# Fitting a nanobody to an HPr domain

The binder covers a mostly helical face of the target, where charged side chains surround an exposed leucine, with a strand and the end of the chain alongside. The target is an HPr domain-containing protein from Actinomycetes, and the binder is a 117-residue nanobody. All structures and binding outcomes here are computed, not measured.

Target sequence: MTHTYTHTVVVTDPVGLHARPIGQIVSLVKAEGVEVTLRRPGGPDVSAASALRLLAMKVKTGEEIAVVVEALDSETATRVALEIDSYINQG

Starting binder: QLQLVESGGGLVQAGGSLRLSCTASGSTKLMGWFRQGPGKEREFVAVIISGSGITYYVDSVKGRFTISRDNAKNTLYLQMNSLKSEDTAVYYCAAISKAESPGDFYWGKGTRVTVSS

Co-folded model of the target and the binder:
Amino acid sequence: MTHTYTHTVVVTDPVGLHARPIGQIVSLVKAEGVEVTLRRPGGPDVSAASALRLLAMKVKTGEEIAVVVEALDSETATRVALEIDSYINQG
Amino acid sequence: QLQLVESGGGLVQAGGSLRLSCTASGSTKLMGWFRQGPGKEREFVAVIISGSGITYYVDSVKGRFTISRDNAKNTLYLQMNSLKSEDTAVYYCAAISKAESPGDFYWGKGTRVTVSS
Repeated sequence: MTHTYTHTVVVTDPVGLHARPIGQIVSLVKAEGVEVTLRRPGGPDVSAASALRLLAMKVKTGEEIAVVVEALDSETATRVALEIDSYINQG
Repeated sequence: QLQLVESGGGLVQAGGSLRLSCTASGSTKLMGWFRQGPGKEREFVAVIISGSGITYYVDSVKGRFTISRDNAKNTLYLQMNSLKSEDTAVYYCAAISKAESPGDFYWGKGTRVTVSS
């Protein structure tokens, strides 16, 4: 049984979703072994395990994206989603 | 190793207020509060993202609880207003260390909040 948690993030980094936070996201996702996808409104689901595909999204400052985490327990799903938020908007 | 020390719990009548505090021993990516009510799973309450300062809340506490942080004291607060009996729980401070990637939650020992009707 898995839990799915959808977390909505508004990108505030003035460079948008760029290589540094993407690298941190990919490393986290691979280390956790959980399924994570990112989605912009109206766009396709993009696996957060692929740095190239995340870069290709070209997410810009001010855009809202969904971080969708599927994990075996809700605490892990919440933690991973929030940690991804912290990389996206690290200030 | 990140250490978290909570305080501020107690007994309060419904409609009352309490302020919880949590001091962290080091830098964090995020800090927040979870709670565990009698016979329930631990549930998310509120979080502040350390870098951006953005806050998120579980729906059941929106408008009643306010999370904030004093960066100089490395201290997290939860102001709880308009308390209800269903807010009765042990409240745990949680944080992810800035020094760890990937991180995991560090937990405080918890502080008990009891709301009497």

Numbering runs sequentially along each chain, not by an antibody scheme. Each mutant is made from and compared with the working design, the best binder so far.

## Mutant 1

True or false: I49L + A99G + D104S weakens predicted binding.

True, it becomes weaker, and the starting binder stays. In CDR2, I49 rests against target D85 and S86, whereas leucine reaches only D85. In CDR3, serine gives up D104's salt bridge to target R79, while position 99 makes no steady contact either way. Either loss could contribute.

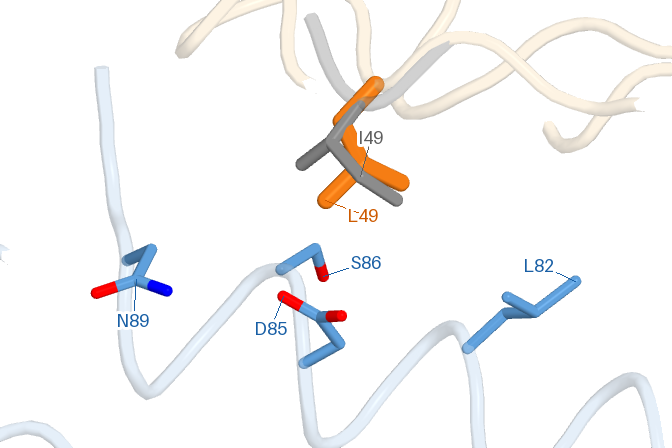
I49L beside target D85 and S86, with the old side chain gray, the new one orange and target residues blue. Dashes in these pictures mark polar contacts in a single prediction; the text follows the consensus of the predictions, so the two can differ.

## Mutant 2

Which direction does predicted affinity move with K29R + L30I + F105P?

Sharply downward, so the edits are dropped. Binder K29 normally engages target E83 and Y87, L30 meets target L82, and F105 lies against target R79. The mutant cannot be placed reliably on the target, leaving the cause unclear.

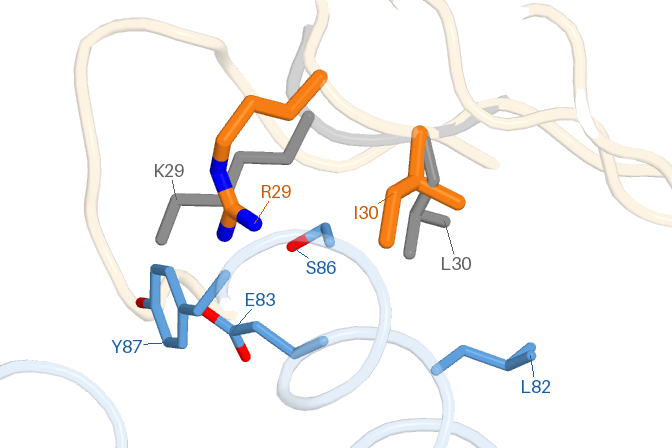
K29R + L30I overlaid on the earlier pose, near target L82, E83 and Y87.

## Mutant 3

What happens to affinity when S52N + I96L + S101T is introduced?

Predicted affinity rises, and this becomes the working design. In CDR2, N52 keeps contact with target N89 and adds a hydrogen bond to T12, plausibly through its longer reach. In CDR3, L96 still meets target R79 and E83, while T101 trades a hydrogen bond to target Y87 for packing. No single edit can be credited.

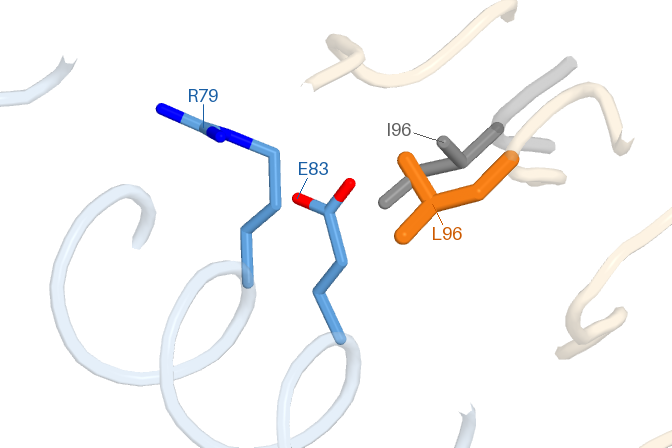
I96L beside target R79 and E83.

## Mutant 4

True or false: I54S makes the nanobody a weaker binder.

False, it is predicted to bind more strongly, and the edit is kept. I54 in CDR2 only grazes target V10 and T12, and serine makes no steady contact. Contacts do not explain the gain, though a polar residue may suit a position with little to pack against.

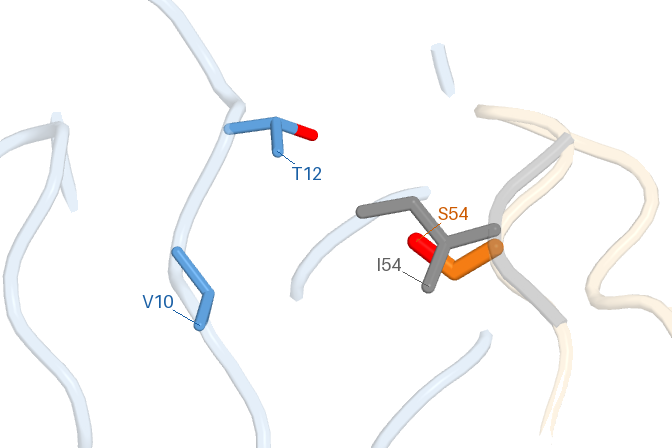
I54S beside target V10 and T12.

## Mutant 5

Which way does predicted affinity move with I49L + T101S + D104P?

Far downward, and the working design stands. Binder L49 exchanges target S86 for Q90, S101 returns to hydrogen bonding with target Y87, and proline removes the salt bridge to target R79. Binder K29 and N52 also lose hydrogen bonds, suggesting that the disturbance spreads.

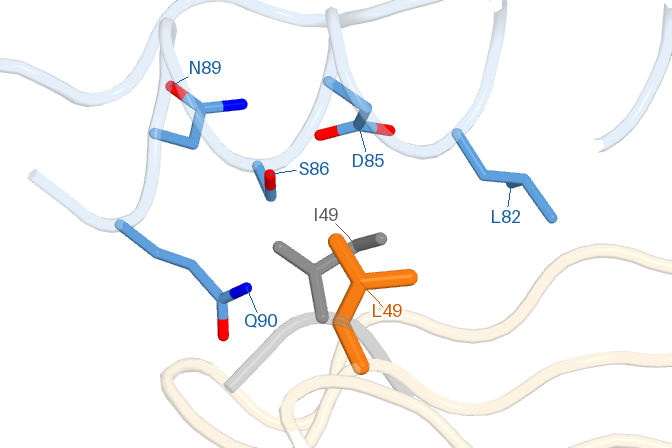
I49L near target D85, S86 and Q90.

## Mutant 6

What happens to affinity with L30Y + P102Y + F105Q?

Predicted affinity falls steeply, and nothing is kept. Binder L30 normally touches target L82, P102 meets target L28 and A31, and F105 meets target R79. Two tyrosines may crowd the interface while glutamine removes an aromatic surface, but no dependable model of the complex shows this.

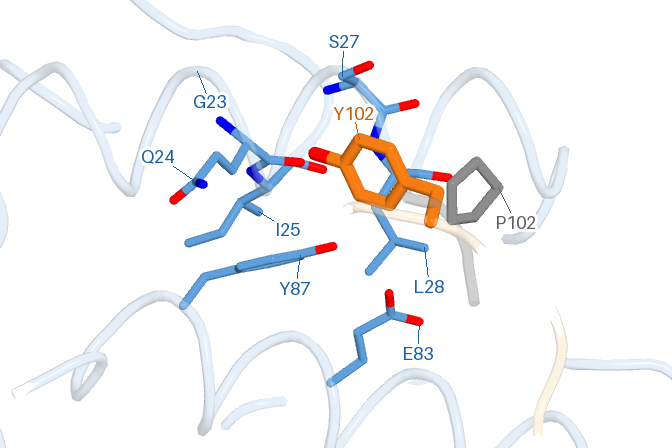
P102Y overlaid on the earlier pose, near target Q24, S27 and L28.

## Mutant 7

True or false: I49L + P102L weakens predicted binding.

True, so both edits are dropped. Binder position 49 loses target S86, and position 102 keeps target L28 but loses A31. The hydrogen bonds to target Y87 and T12 also disappear, and new contacts with target E75 and G91 apparently fail to compensate.

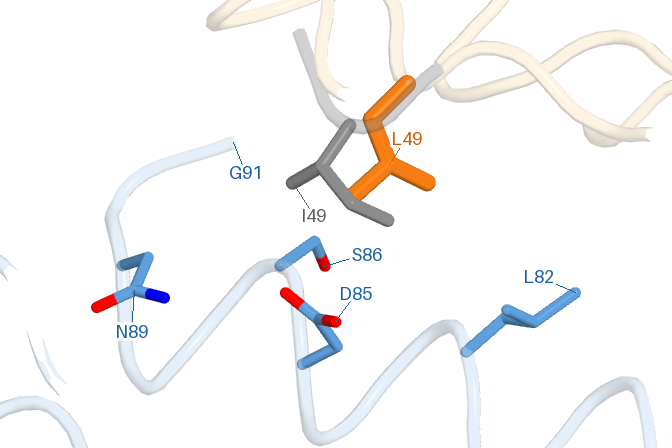
I49L near target D85, S86 and G91.

## Mutant 8

Which direction does predicted affinity take with I49L + N52S + L96I?

Steeply downward, leaving the working design unchanged. Binder L49 and I96 keep their positions' partners, but the shorter S52 loses the hydrogen bond to target T12 and only brushes N89. This hints that asparagine matters, although the three edits cannot be separated.

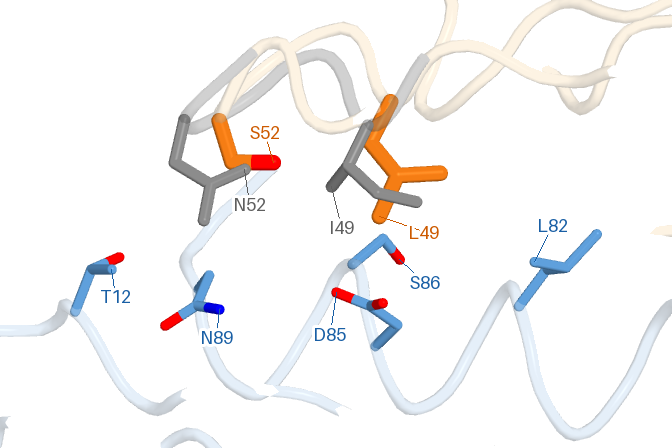
I49L + N52S near target T12, D85, S86 and N89.

## Mutant 9

What happens to affinity when Y56T + P102I is introduced?

Predicted affinity falls a long way, and neither edit stays. Binder Y56, just after CDR2, lies against target H7 and D85 and hydrogen bonds to D85. Threonine, probably too short, retains only H7. Binder I102 preserves proline's contacts, but K29 and G103 lose hydrogen bonds to target Y87 and E83, respectively.

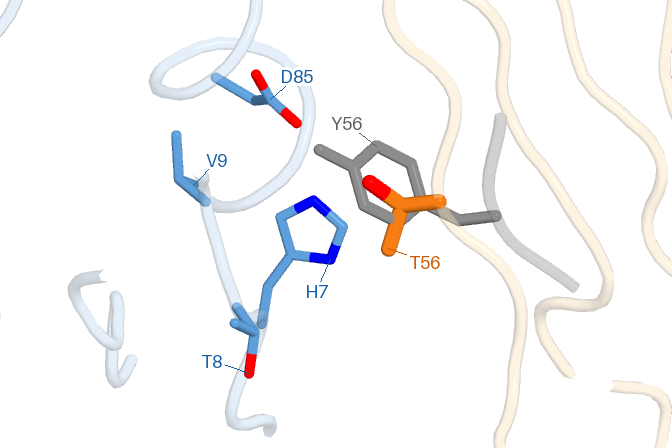
Y56T beside target H7 and D85.

## Mutant 10

True or false: K29L makes the nanobody a weaker binder.

False; predicted binding barely shifts, and the working design keeps lysine. This CDR1 position loses its salt bridge to target E83 and its hydrogen bond to Y87. Leucine instead nestles against target S86 and Y87, with a backbone hydrogen bond to S86, apparently an even trade.

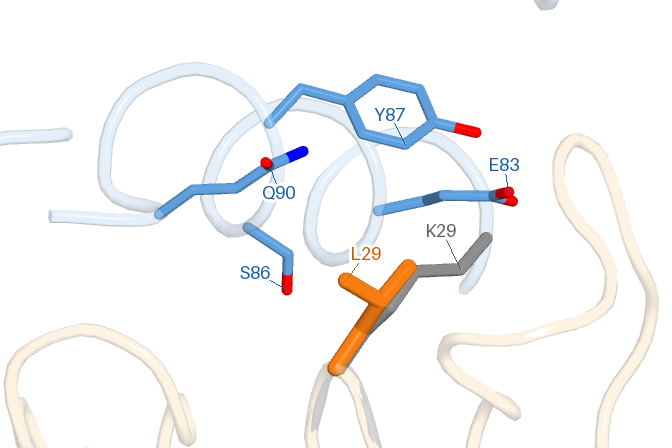
K29L among target E83, S86 and Y87.

## Mutant 11

Which way does predicted affinity move with V47T + I49L + G51D?

Far downward, so the edits are discarded. Binder V47 normally meets target L82, I49 meets target D85 and S86, and G51 skims target N89 and Q90. The mutant's placement is uncertain. Threonine may be too polar beside leucine, and aspartate may not fit where glycine does.

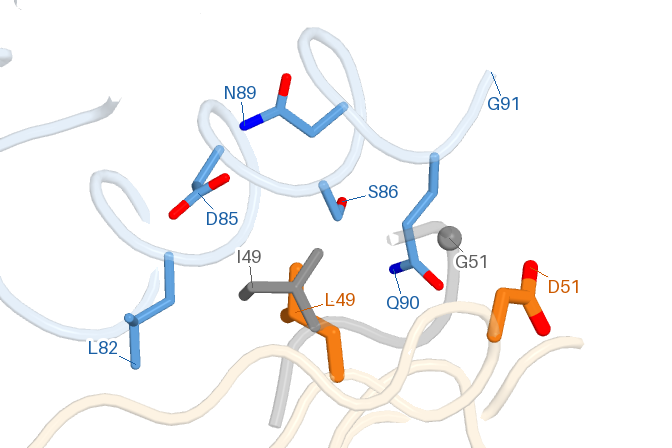
I49L + G51D near target D85, S86, N89 and Q90.

## Mutant 12

What happens to affinity with Y56W + G103Y + F105Y?

Predicted affinity drops sharply, and the working design stands. Binder G103 normally hydrogen bonds through its backbone to target R79 and E83, an approach that probably leaves little room for a ring. The other edits enlarge residues facing target D85 and R79. Without a reliable structure, crowding remains a guess.

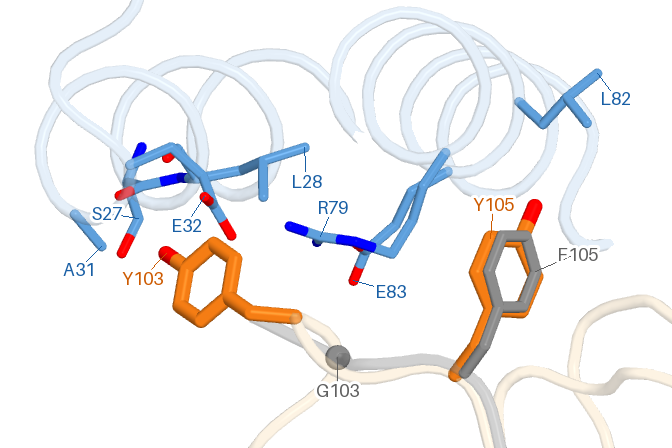
G103Y + F105Y overlaid on the earlier pose, near target L28, R79 and E83.

## Mutant 13

True or false: K29S + N52P + F105L weakens predicted binding.

True, by a wide margin, and nothing carries forward. No clear binding geometry emerges. Serine probably cannot match lysine's reach to target E83, proline lacks asparagine's means of hydrogen bonding to target T12, and leucine offers target R79 no flat ring.

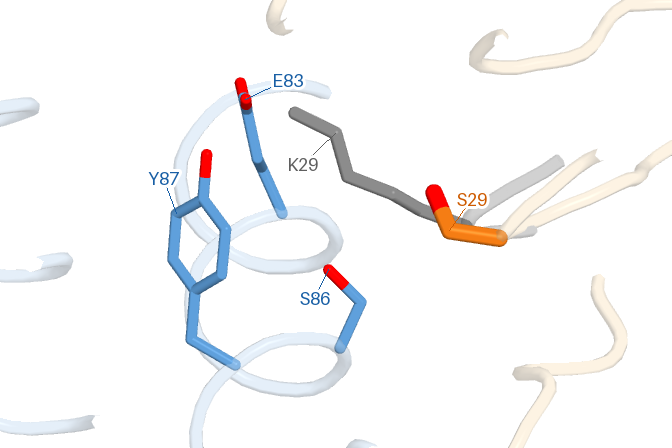
K29S overlaid on the earlier pose, near target E83, S86 and Y87.

## Mutant 14

Which direction does predicted affinity move with K29R + D104P?

Upward, and this becomes the working design, despite losing salt bridges to target E83 and R79. Binder R29 rests on target Y87 and hydrogen bonds to Q90, though it approaches the like-charged target R20. P104 makes no steady contact but may stiffen CDR3. Binder framework residues F34 and R42 gain packing against target E75, and F34 against R79 too. Both edits appear earlier in much poorer mutants, so a combination's result need not describe its parts.

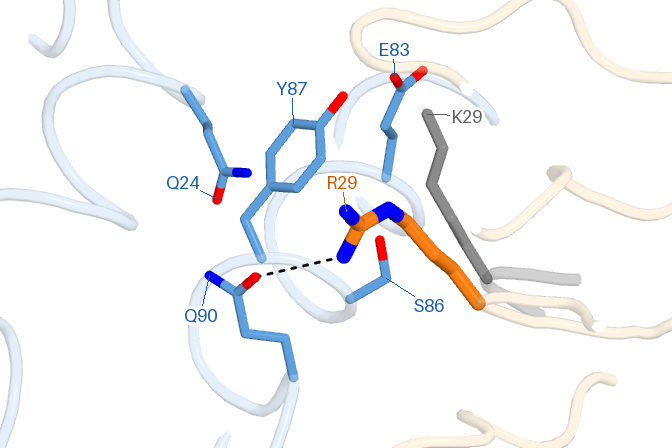
K29R among target E83, Y87 and Q90.

## Mutant 15

What happens to affinity when L96R is introduced?

Predicted affinity falls steeply, so leucine stays. Binder L96 lies against target E83. Arginine forms a salt bridge there but brings positive charge close to target R79. Binder G103 loses its hydrogen bond to target E83, and P102 and W107 lose packing. Repulsion and extra bulk probably outweigh the new bridge.

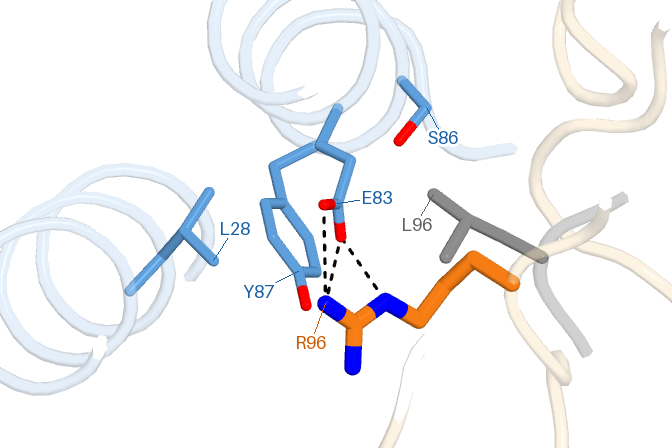
L96R near target L28, E83, S86 and Y87.

## Mutant 16

True or false: G51S + G103Q weakens predicted binding.

True, greatly, and both glycines stay. Binder G51 skims the target's last residues, while G103's backbone hydrogen bonds to target E83. Added side chains may clash or distort these loops, but the modelled complex is too uncertain to tell.

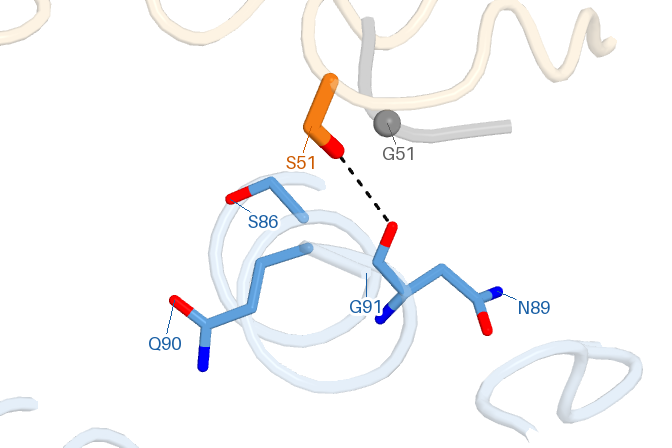
G51S beside target N89, Q90 and G91.

## Mutant 17

Which way does predicted affinity move with Y56N + F105Y?

Far downward, and neither edit is kept. Asparagine removes the ring spanning target H7 and D85, while tyrosine adds a hydroxyl to the ring facing target R79. With no trustworthy placement, neither can be singled out.

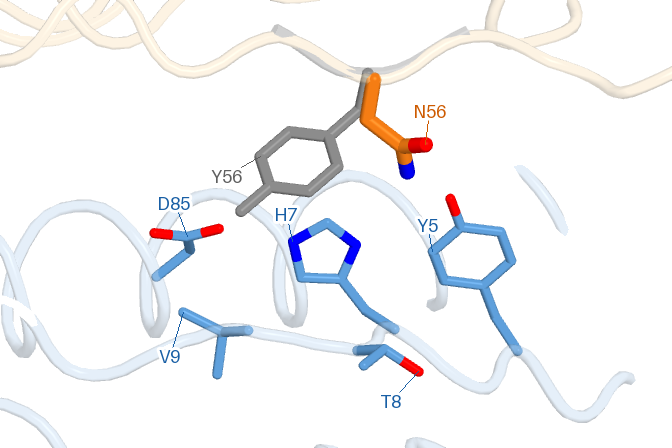
Y56N overlaid on the earlier pose, near target H7 and D85.

## What this target wants

The best design is mutant 14, which carries K29R + S52N + I54S + I96L + S101T + D104P. It is predicted to bind far better than the starting binder, with a confidently modelled interface.

Final binder: QLQLVESGGGLVQAGGSLRLSCTASGSTRLMGWFRQGPGKEREFVAVIISGNGSTYYVDSVKGRFTISRDNAKNTLYLQMNSLKSEDTAVYYCAALSKAETPGPFYWGKGTRVTVSS

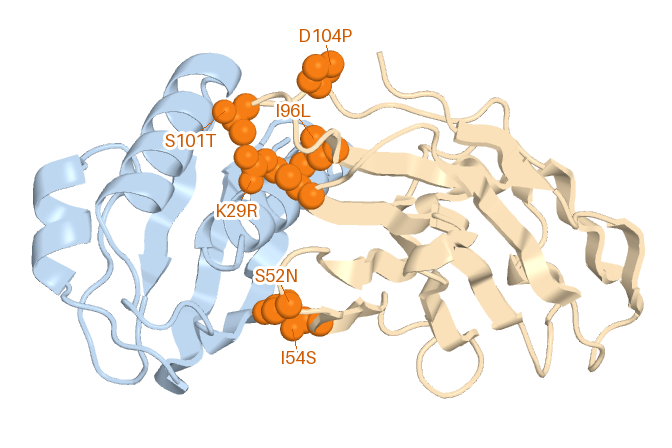
The final complex, with the target pale blue, the binder pale orange and side chains that differ from the start as orange spheres.

The predictions favor nonpolar and aromatic cover along the target's last helix. Binder L30, F44 and V47 surround target L82, while binder F34, F105 and W107 lie against target R79. Binder I49 spans target D85 and S86, and L96 meets target E83. Nearby, binder T101 and P102 touch target Y87 and L28, respectively.

Polar contacts complete the predicted interface, joining binder R42 to target E75, N52 to T12, Y56 to D85, R29 to Q90 and the G103 backbone to E83. Binder position 29 accepts leucine about as well as lysine, and position 54 prefers serine to isoleucine.

The predictions disfavor arginine at binder position 96, and salt bridges alone are a poor guide. They also favor keeping binder I49, Y56, P102, F105 and the glycines at 51 and 103: every mutant altering them fares worse, though always with other edits present.